Biochemist: The target is an HTH lysR-type domain-containing protein from Gammaproteobacteria: MNKLRHMSLFAHIVESGSITAAAQSLDLSKSVVSQHLKSLEQDLGVTLLKRTTRRQSLTFAGKAFYEQCKVLNQTAQHAWHEAQ

The starting nanobody, numbered sequentially along its chain, is: QVQLVESGGGLVQPGGSLRLSCAASGSISSLTRMGWYRQAPGKQRELVAHIGSGGITNYADSVKGRFTISRDNAKNTVYLQMNSLKPEDTAVYYCNEREAMVEDDDPDPDSGALSWGQGTQVTVSS

Structural biologist: All structures and effects on binding here are computed, reflecting how a predictive model judges the interface, and none is measured.

Biochemist: The first step is G52I+E103D. Nanobody Gly52, in CDR2, grazes target Glu15, while Glu103, in CDR3, makes backbone hydrogen bonds with target Gly17 and Ile19 and rests against Arg55. What happens?

Structural biologist: The variant underperforms badly in silico, with no reliable pose. Isoleucine may crowd CDR2, or aspartate may disturb the backbone pairing.

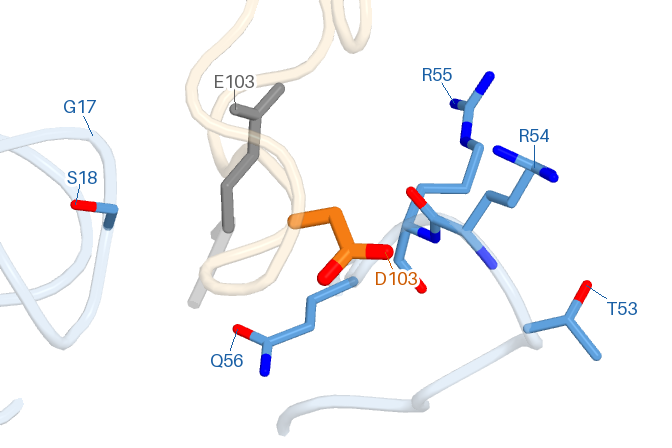
E103D near target Gly17, Ser18 and Arg55, with the old side chain gray, the new one orange and target residues blue. Dashes in these pictures mark polar contacts in a single prediction; some don't hold up in repeat predictions, and the text doesn't count them.

Biochemist: What about E103T alone, at that same position beside target Gly17, Ile19 and Arg55?

Structural biologist: It comes out level in the prediction, so the starting design remains the current lead. Threonine keeps all those contacts, suggesting that glutamate's charge is dispensable.

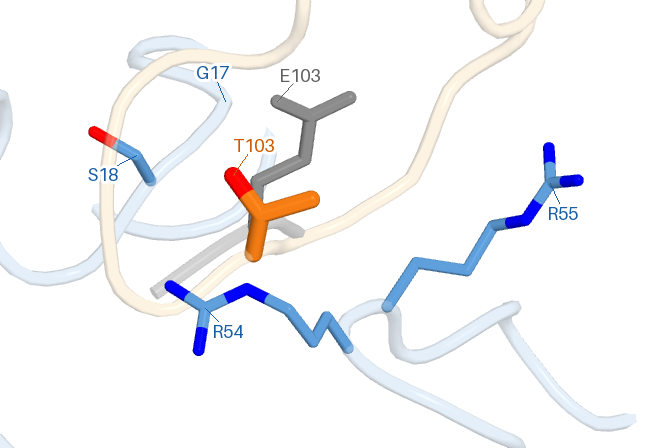
E103T with target Gly17, Ser18, Arg54 and Arg55.

Biochemist: And G52Y+S53G? Gly52 only brushes target Glu15, but its neighbor Ser53 hydrogen-bonds to target Tyr66 and Lys70.

Structural biologist: That falls far behind in the prediction and cannot be placed confidently. Glycine removes a bonding hydroxyl, and tyrosine may not fit, so either could be responsible.

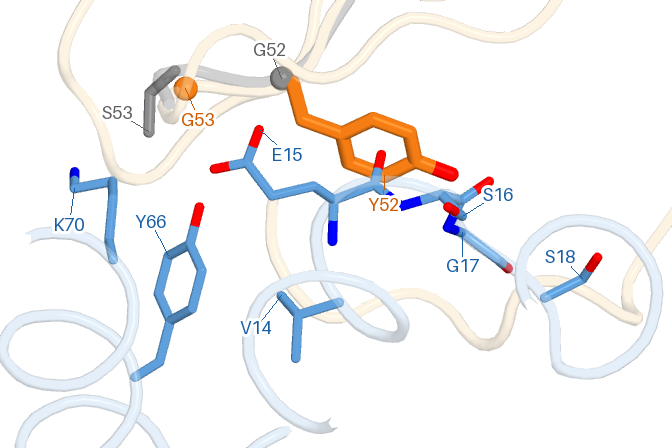
G52Y+S53G, overlaid on the earlier pose, with target Glu15, Tyr66 and Lys70.

Biochemist: Next is V102E+G112S, in CDR3. Val102 nestles among target Ile13, Val14, Ser18, Ile19 and Leu49, pairing its backbone with Gln56. Gly112 skims target Arg55.

Structural biologist: It underperforms by a wide margin in silico, and no dependable pose emerges. Burying a charge in that largely hydrophobic pocket is probably costly, though Ser112 may contribute.

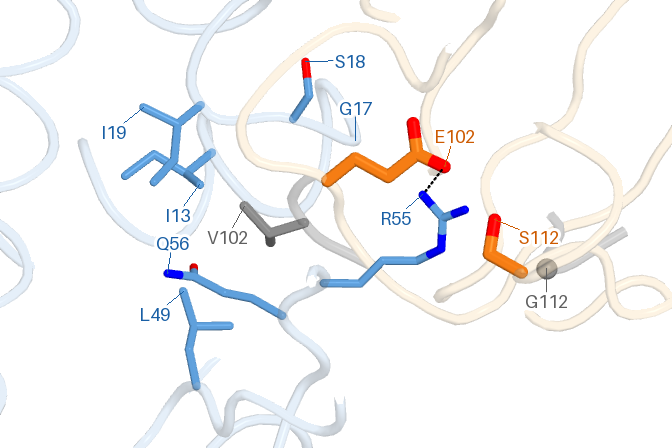
V102E+G112S with target Ile13, Ile19, Leu49 and Arg55.

Biochemist: How does G54H+D104Y fare? Gly54 hydrogen-bonds through its backbone to target Glu15. Asp104 has a backbone bond to target Thr20 and a salt bridge with Arg51.

Structural biologist: It comes out well behind in the prediction, its placement uncertain. Histidine may strain a turn suited to glycine, while tyrosine cannot make the salt bridge.

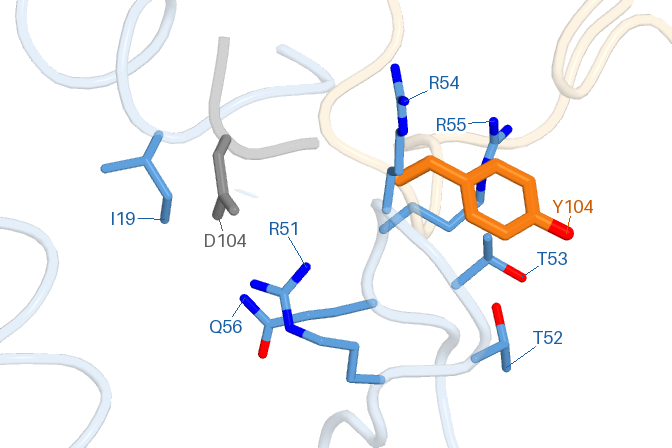
D104Y, overlaid on the earlier pose, with target Ile19, Arg51 and Arg54.

Biochemist: Consider I56H+A100P. Ile56, in CDR2, lies against target His12 and Glu15, with a backbone bond to the latter. Ala100, in CDR3, hardly reaches target Val14 and Leu58.

Structural biologist: The pair underperforms in silico and lacks a trustworthy pose. Histidine could pack less well than isoleucine, or proline could distort CDR3.

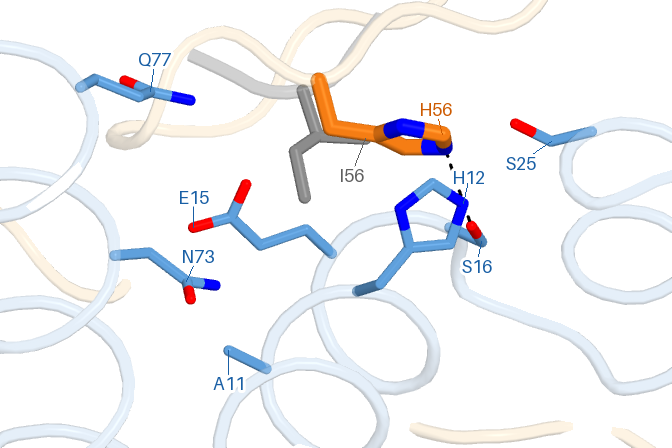
I56H with target His12, Glu15 and Ser16.

Biochemist: What does V102L do by itself, where valine fills the pocket lined by target Ile13, Val14, Ile19 and Leu49?

Structural biologist: It outperforms the starting design in silico and becomes the current lead. Leu102 contacts target Ile13, Val14, Gly17, Ser18 and Gln56, keeping the backbone pairing with Gln56. Nanobody Ala100 now meets target Tyr66, and Asp104 trades its backbone bond to Thr20 for one with Arg54, although Glu103 loses its bond to Ile19. The larger hydrophobic side chain seems to reseat the loop favorably.

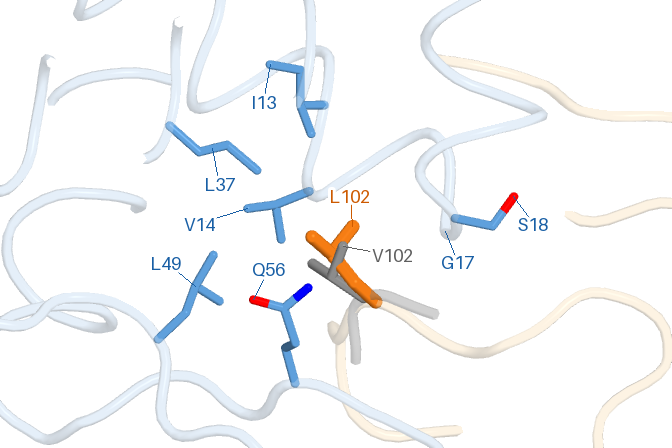
V102L with target Ile13, Val14, Leu49 and Gln56.

Biochemist: With Leu102 in place, what of S53R+E103N? Ser53 now hydrogen-bonds to target Glu15 and Lys70, and Glu103 pairs its backbone with target Gly17.

Structural biologist: The prediction puts it far behind, without a credible pose. Arginine would bring bulk and positive charge beside Lys70, a plausible problem, but asparagine's effect cannot be separated.

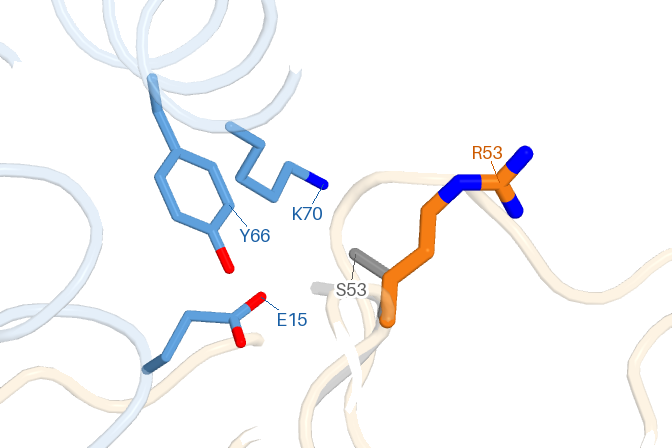
S53R, overlaid on the earlier pose, with target Glu15, Tyr66 and Lys70.

Biochemist: Then R33N+G54W. Arg33, in CDR1, lightly touches target Val14, Glu15 and Gly17, and Gly54 has its backbone bond to Glu15.

Structural biologist: This underperforms heavily in silico, and the pose is unresolved. Since Arg33 makes so little contact, I suspect tryptophan, which may not fit where glycine approaches the target helix.

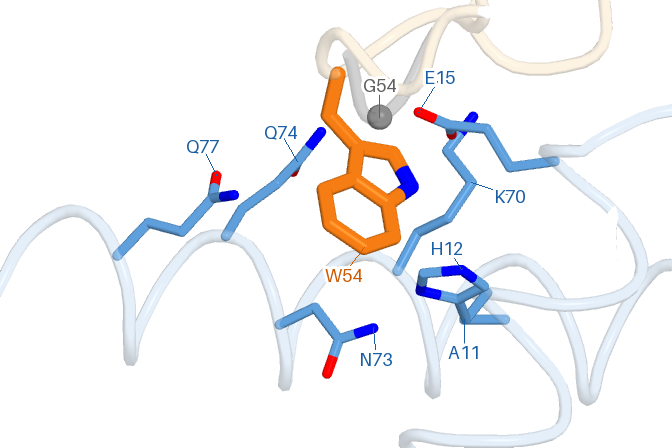
G54W with target His12, Glu15, Lys70 and Gln74.

Biochemist: How about A100S+D105N? Ala100 leans on target Tyr66, while Asp105, further along CDR3, touches and hydrogen-bonds to target Thr20.

Structural biologist: It lands far behind in the prediction. Neither new residue holds a stable target contact, and nanobody Ser30 loses its bond to target Lys70. Serine may be too polar for its site, or position 105 may need its charge.

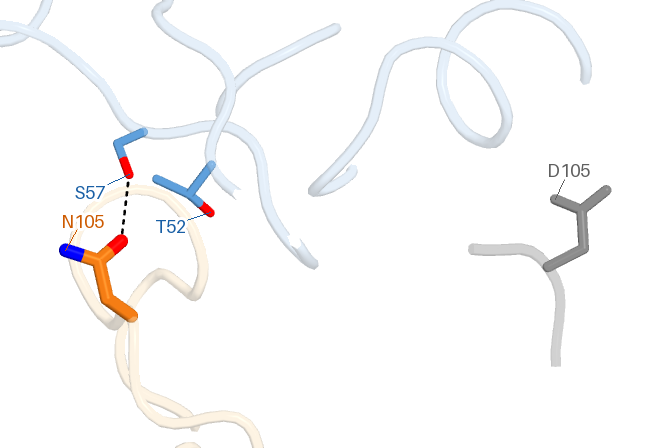
D105N, with the old binder overlaid on the new pose, near target Thr52 and Ser57.

Biochemist: What about D104P alone? In the current lead, Asp104 sits against target Arg54, and their backbones hydrogen-bond.

Structural biologist: It underperforms sharply in silico, with no convincing pose. Proline removes both the charge and the backbone NH while restricting the loop's shape, any of which could undo the contact.

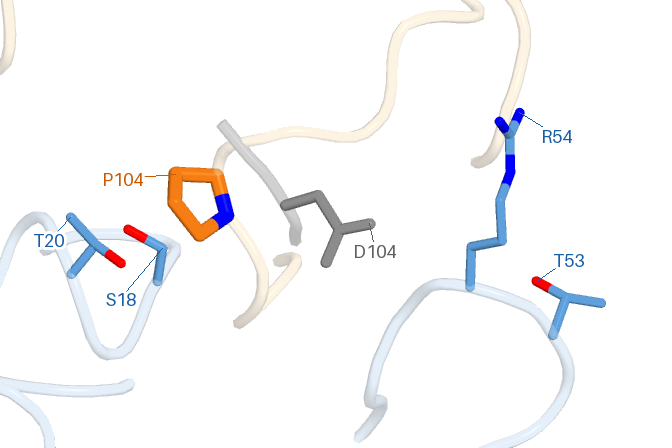
D104P with target Ser18, Thr20 and Arg54.

Biochemist: And G54I+L102S? Gly54 bonds to target Glu15 through its backbone, and Leu102 occupies the pocket by target Ile13 and Val14.

Structural biologist: That comes out a long way behind in the prediction, again without reliable placement. Serine probably leaves the hydrophobic pocket underfilled, and branched isoleucine may strain the CDR2 turn.

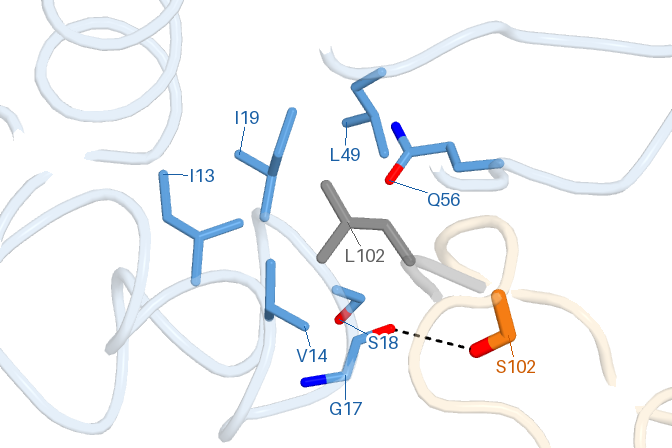
L102S with target Ile13, Val14, Ile19 and Leu49.

Biochemist: Take N58T+D105E. Asn58, in CDR2, just skims target Ser16 and Ala21, while Asp105 hydrogen-bonds to target Thr20.

Structural biologist: It underperforms the current lead in silico. Thr58 remains peripheral, while Glu105 keeps the Thr20 bond and adds a salt bridge with target Lys30. Elsewhere, nanobody His50 loses its bond to Ser16, Ala100 leaves Tyr66 and Leu102 leaves Val14. Those losses may outweigh the gains, though the contacts give no clear verdict.

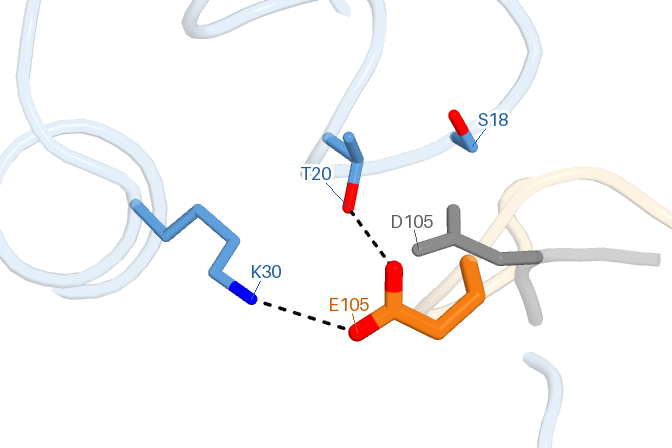
D105E with target Ser18, Thr20 and Lys30.

Biochemist: What happens with L31P+A100G? Leu31, in CDR1, covers target Lys63, Tyr66 and Glu67, and Ala100 also touches Tyr66.

Structural biologist: The variant finishes far behind in the prediction. Pro31 contacts target Val14 and Tyr66 but gives up Lys63 and Glu67, and Gly100 has no lasting contact. Both changes plausibly thin the nonpolar packing around Tyr66.

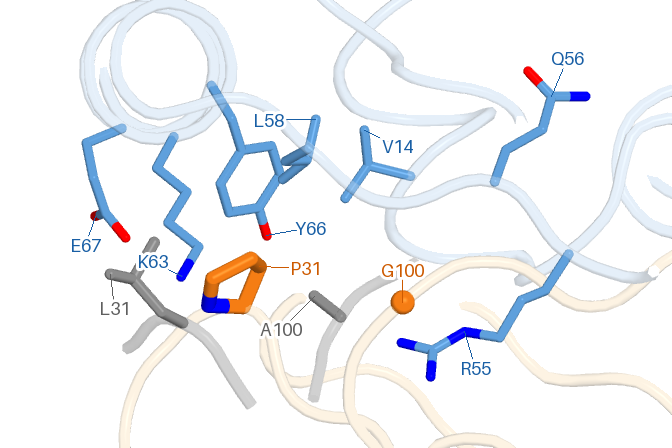
L31P+A100G with target Val14, Lys63, Tyr66 and Glu67.

Biochemist: Next, I56Y+S111Q. Ile56 rests on target His12 and Glu15, with its backbone bond to Glu15, and Ser111, in CDR3, hydrogen-bonds to target Arg55.

Structural biologist: It underperforms greatly in silico, and its pose is doubtful. Tyrosine, like histidine earlier, may be the wrong shape at 56, or glutamine may be too long to preserve serine's bond.

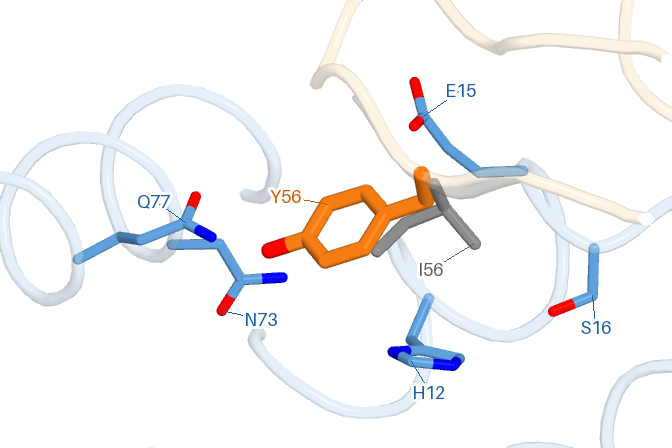
I56Y, overlaid on the earlier pose, with target His12, Glu15 and Ser16.

Biochemist: How does A100L+E103T do? Ala100 contacts target Tyr66, and Glu103 has its backbone bond with target Gly17.

Structural biologist: It comes out ahead in the prediction and becomes the current lead. Leu100 spans target Val14, Leu58 and Tyr66. Thr103 pairs its backbone with Gly17 and Ile19, adds a side-chain bond to the Gly17 backbone and touches Arg55. Since E103T alone was neutral in the starting design, leucine's fuller hydrophobic packing is the likelier cause, although threonine could matter in this new setting.

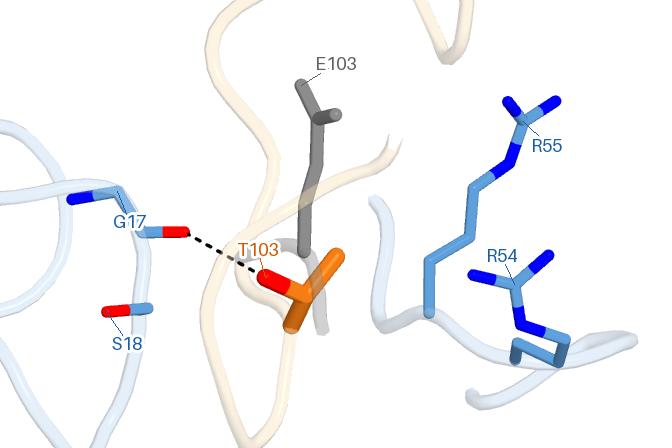
E103T with target Gly17, Ser18, Arg54 and Arg55.

Biochemist: Keeping Leu100, Leu102 and Thr103, what about L31R+D108G? Leu31 lies across target Lys63, Tyr66 and Glu67, while Asp108, in CDR3, has no persistent target contact.

Structural biologist: It underperforms severely in silico. Neither new residue engages the target consistently, and nanobody Ser30 and Ser53 lose their bonds to Glu67 and Tyr66, respectively. Arginine probably cannot replace leucine's packing, though glycine might also loosen CDR3.

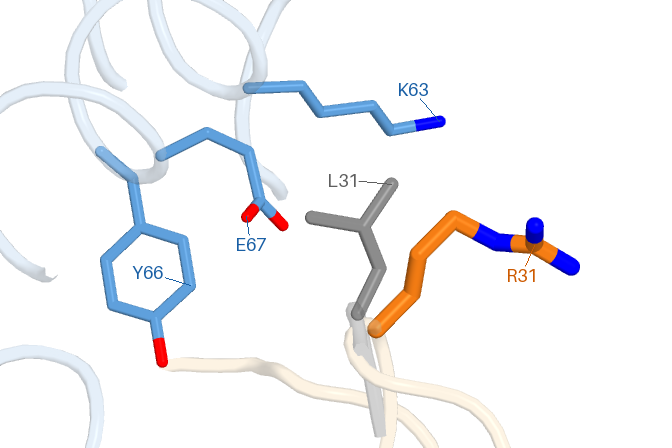
L31R with target Lys63, Tyr66 and Glu67.

Biochemist: And R33N+L102I? Arg33 grazes the target from Val14 to Gly17. Leu102 contacts target Ile13, Gly17, Ser18 and Ile19, pairing its backbone with Gln56.

Structural biologist: This outperforms the current lead in silico and replaces it. Asn33 hydrogen-bonds to the target Glu15 backbone. Ile102 packs against Val14, Ser18, Ile19 and Leu49, retaining the Gln56 pairing. A short polar side chain and a differently branched hydrophobic one may each fit better, but neither is isolated. The result also supports suspecting tryptophan in R33N+G54W.

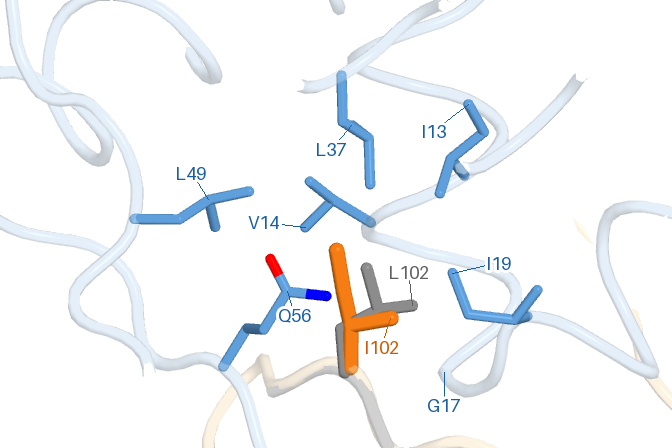
L102I with target Val14, Ile19, Leu49 and Gln56.

Biochemist: Which design is best overall?

Structural biologist: That one, carrying R33N+A100L+V102I+E103T relative to the start. It comes out far ahead of the starting design in the prediction, with a confidently modelled interface.

Its sequence is: QVQLVESGGGLVQPGGSLRLSCAASGSISSLTNMGWYRQAPGKQRELVAHIGSGGITNYADSVKGRFTISRDNAKNTVYLQMNSLKPEDTAVYYCNERELMITDDDPDPDSGALSWGQGTQVTVSS

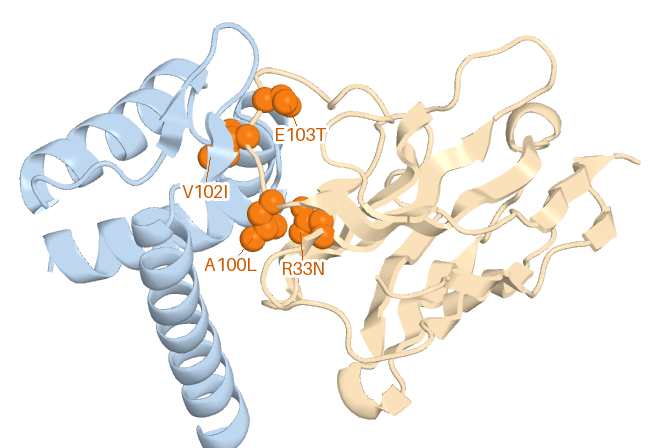
The final complex, with the target pale blue, the nanobody pale orange and side chains that differ from the start as orange spheres.

Biochemist: So what does this target want from a binder?

Structural biologist: The predictions favor aliphatic side chains at its hydrophobic sites: isoleucine or leucine at nanobody position 102, in the pocket around target Val14 and Ile19, leucine at 100 against Val14, Leu58 and Tyr66, and leucine at 31 over Lys63, Tyr66 and Glu67.

They also favor backbone hydrogen bonds from nanobody positions 102 to 104 to target Gln56, Gly17, Ile19 and Thr20. Threonine suits 103, and aspartate is best retained at 104 and 105. Around target Glu15, they favor Asn33 and a compact CDR2 with Gly52, Gly54 and Ile56, while Ser53 bonds to target Tyr66 and Lys70.

They disfavor proline at 104 and, more tentatively because those changes came in pairs, polar side chains at 102, serine, glycine or proline at 100, replacing Leu31, bulk at 52 to 54, and aromatic rings at 56.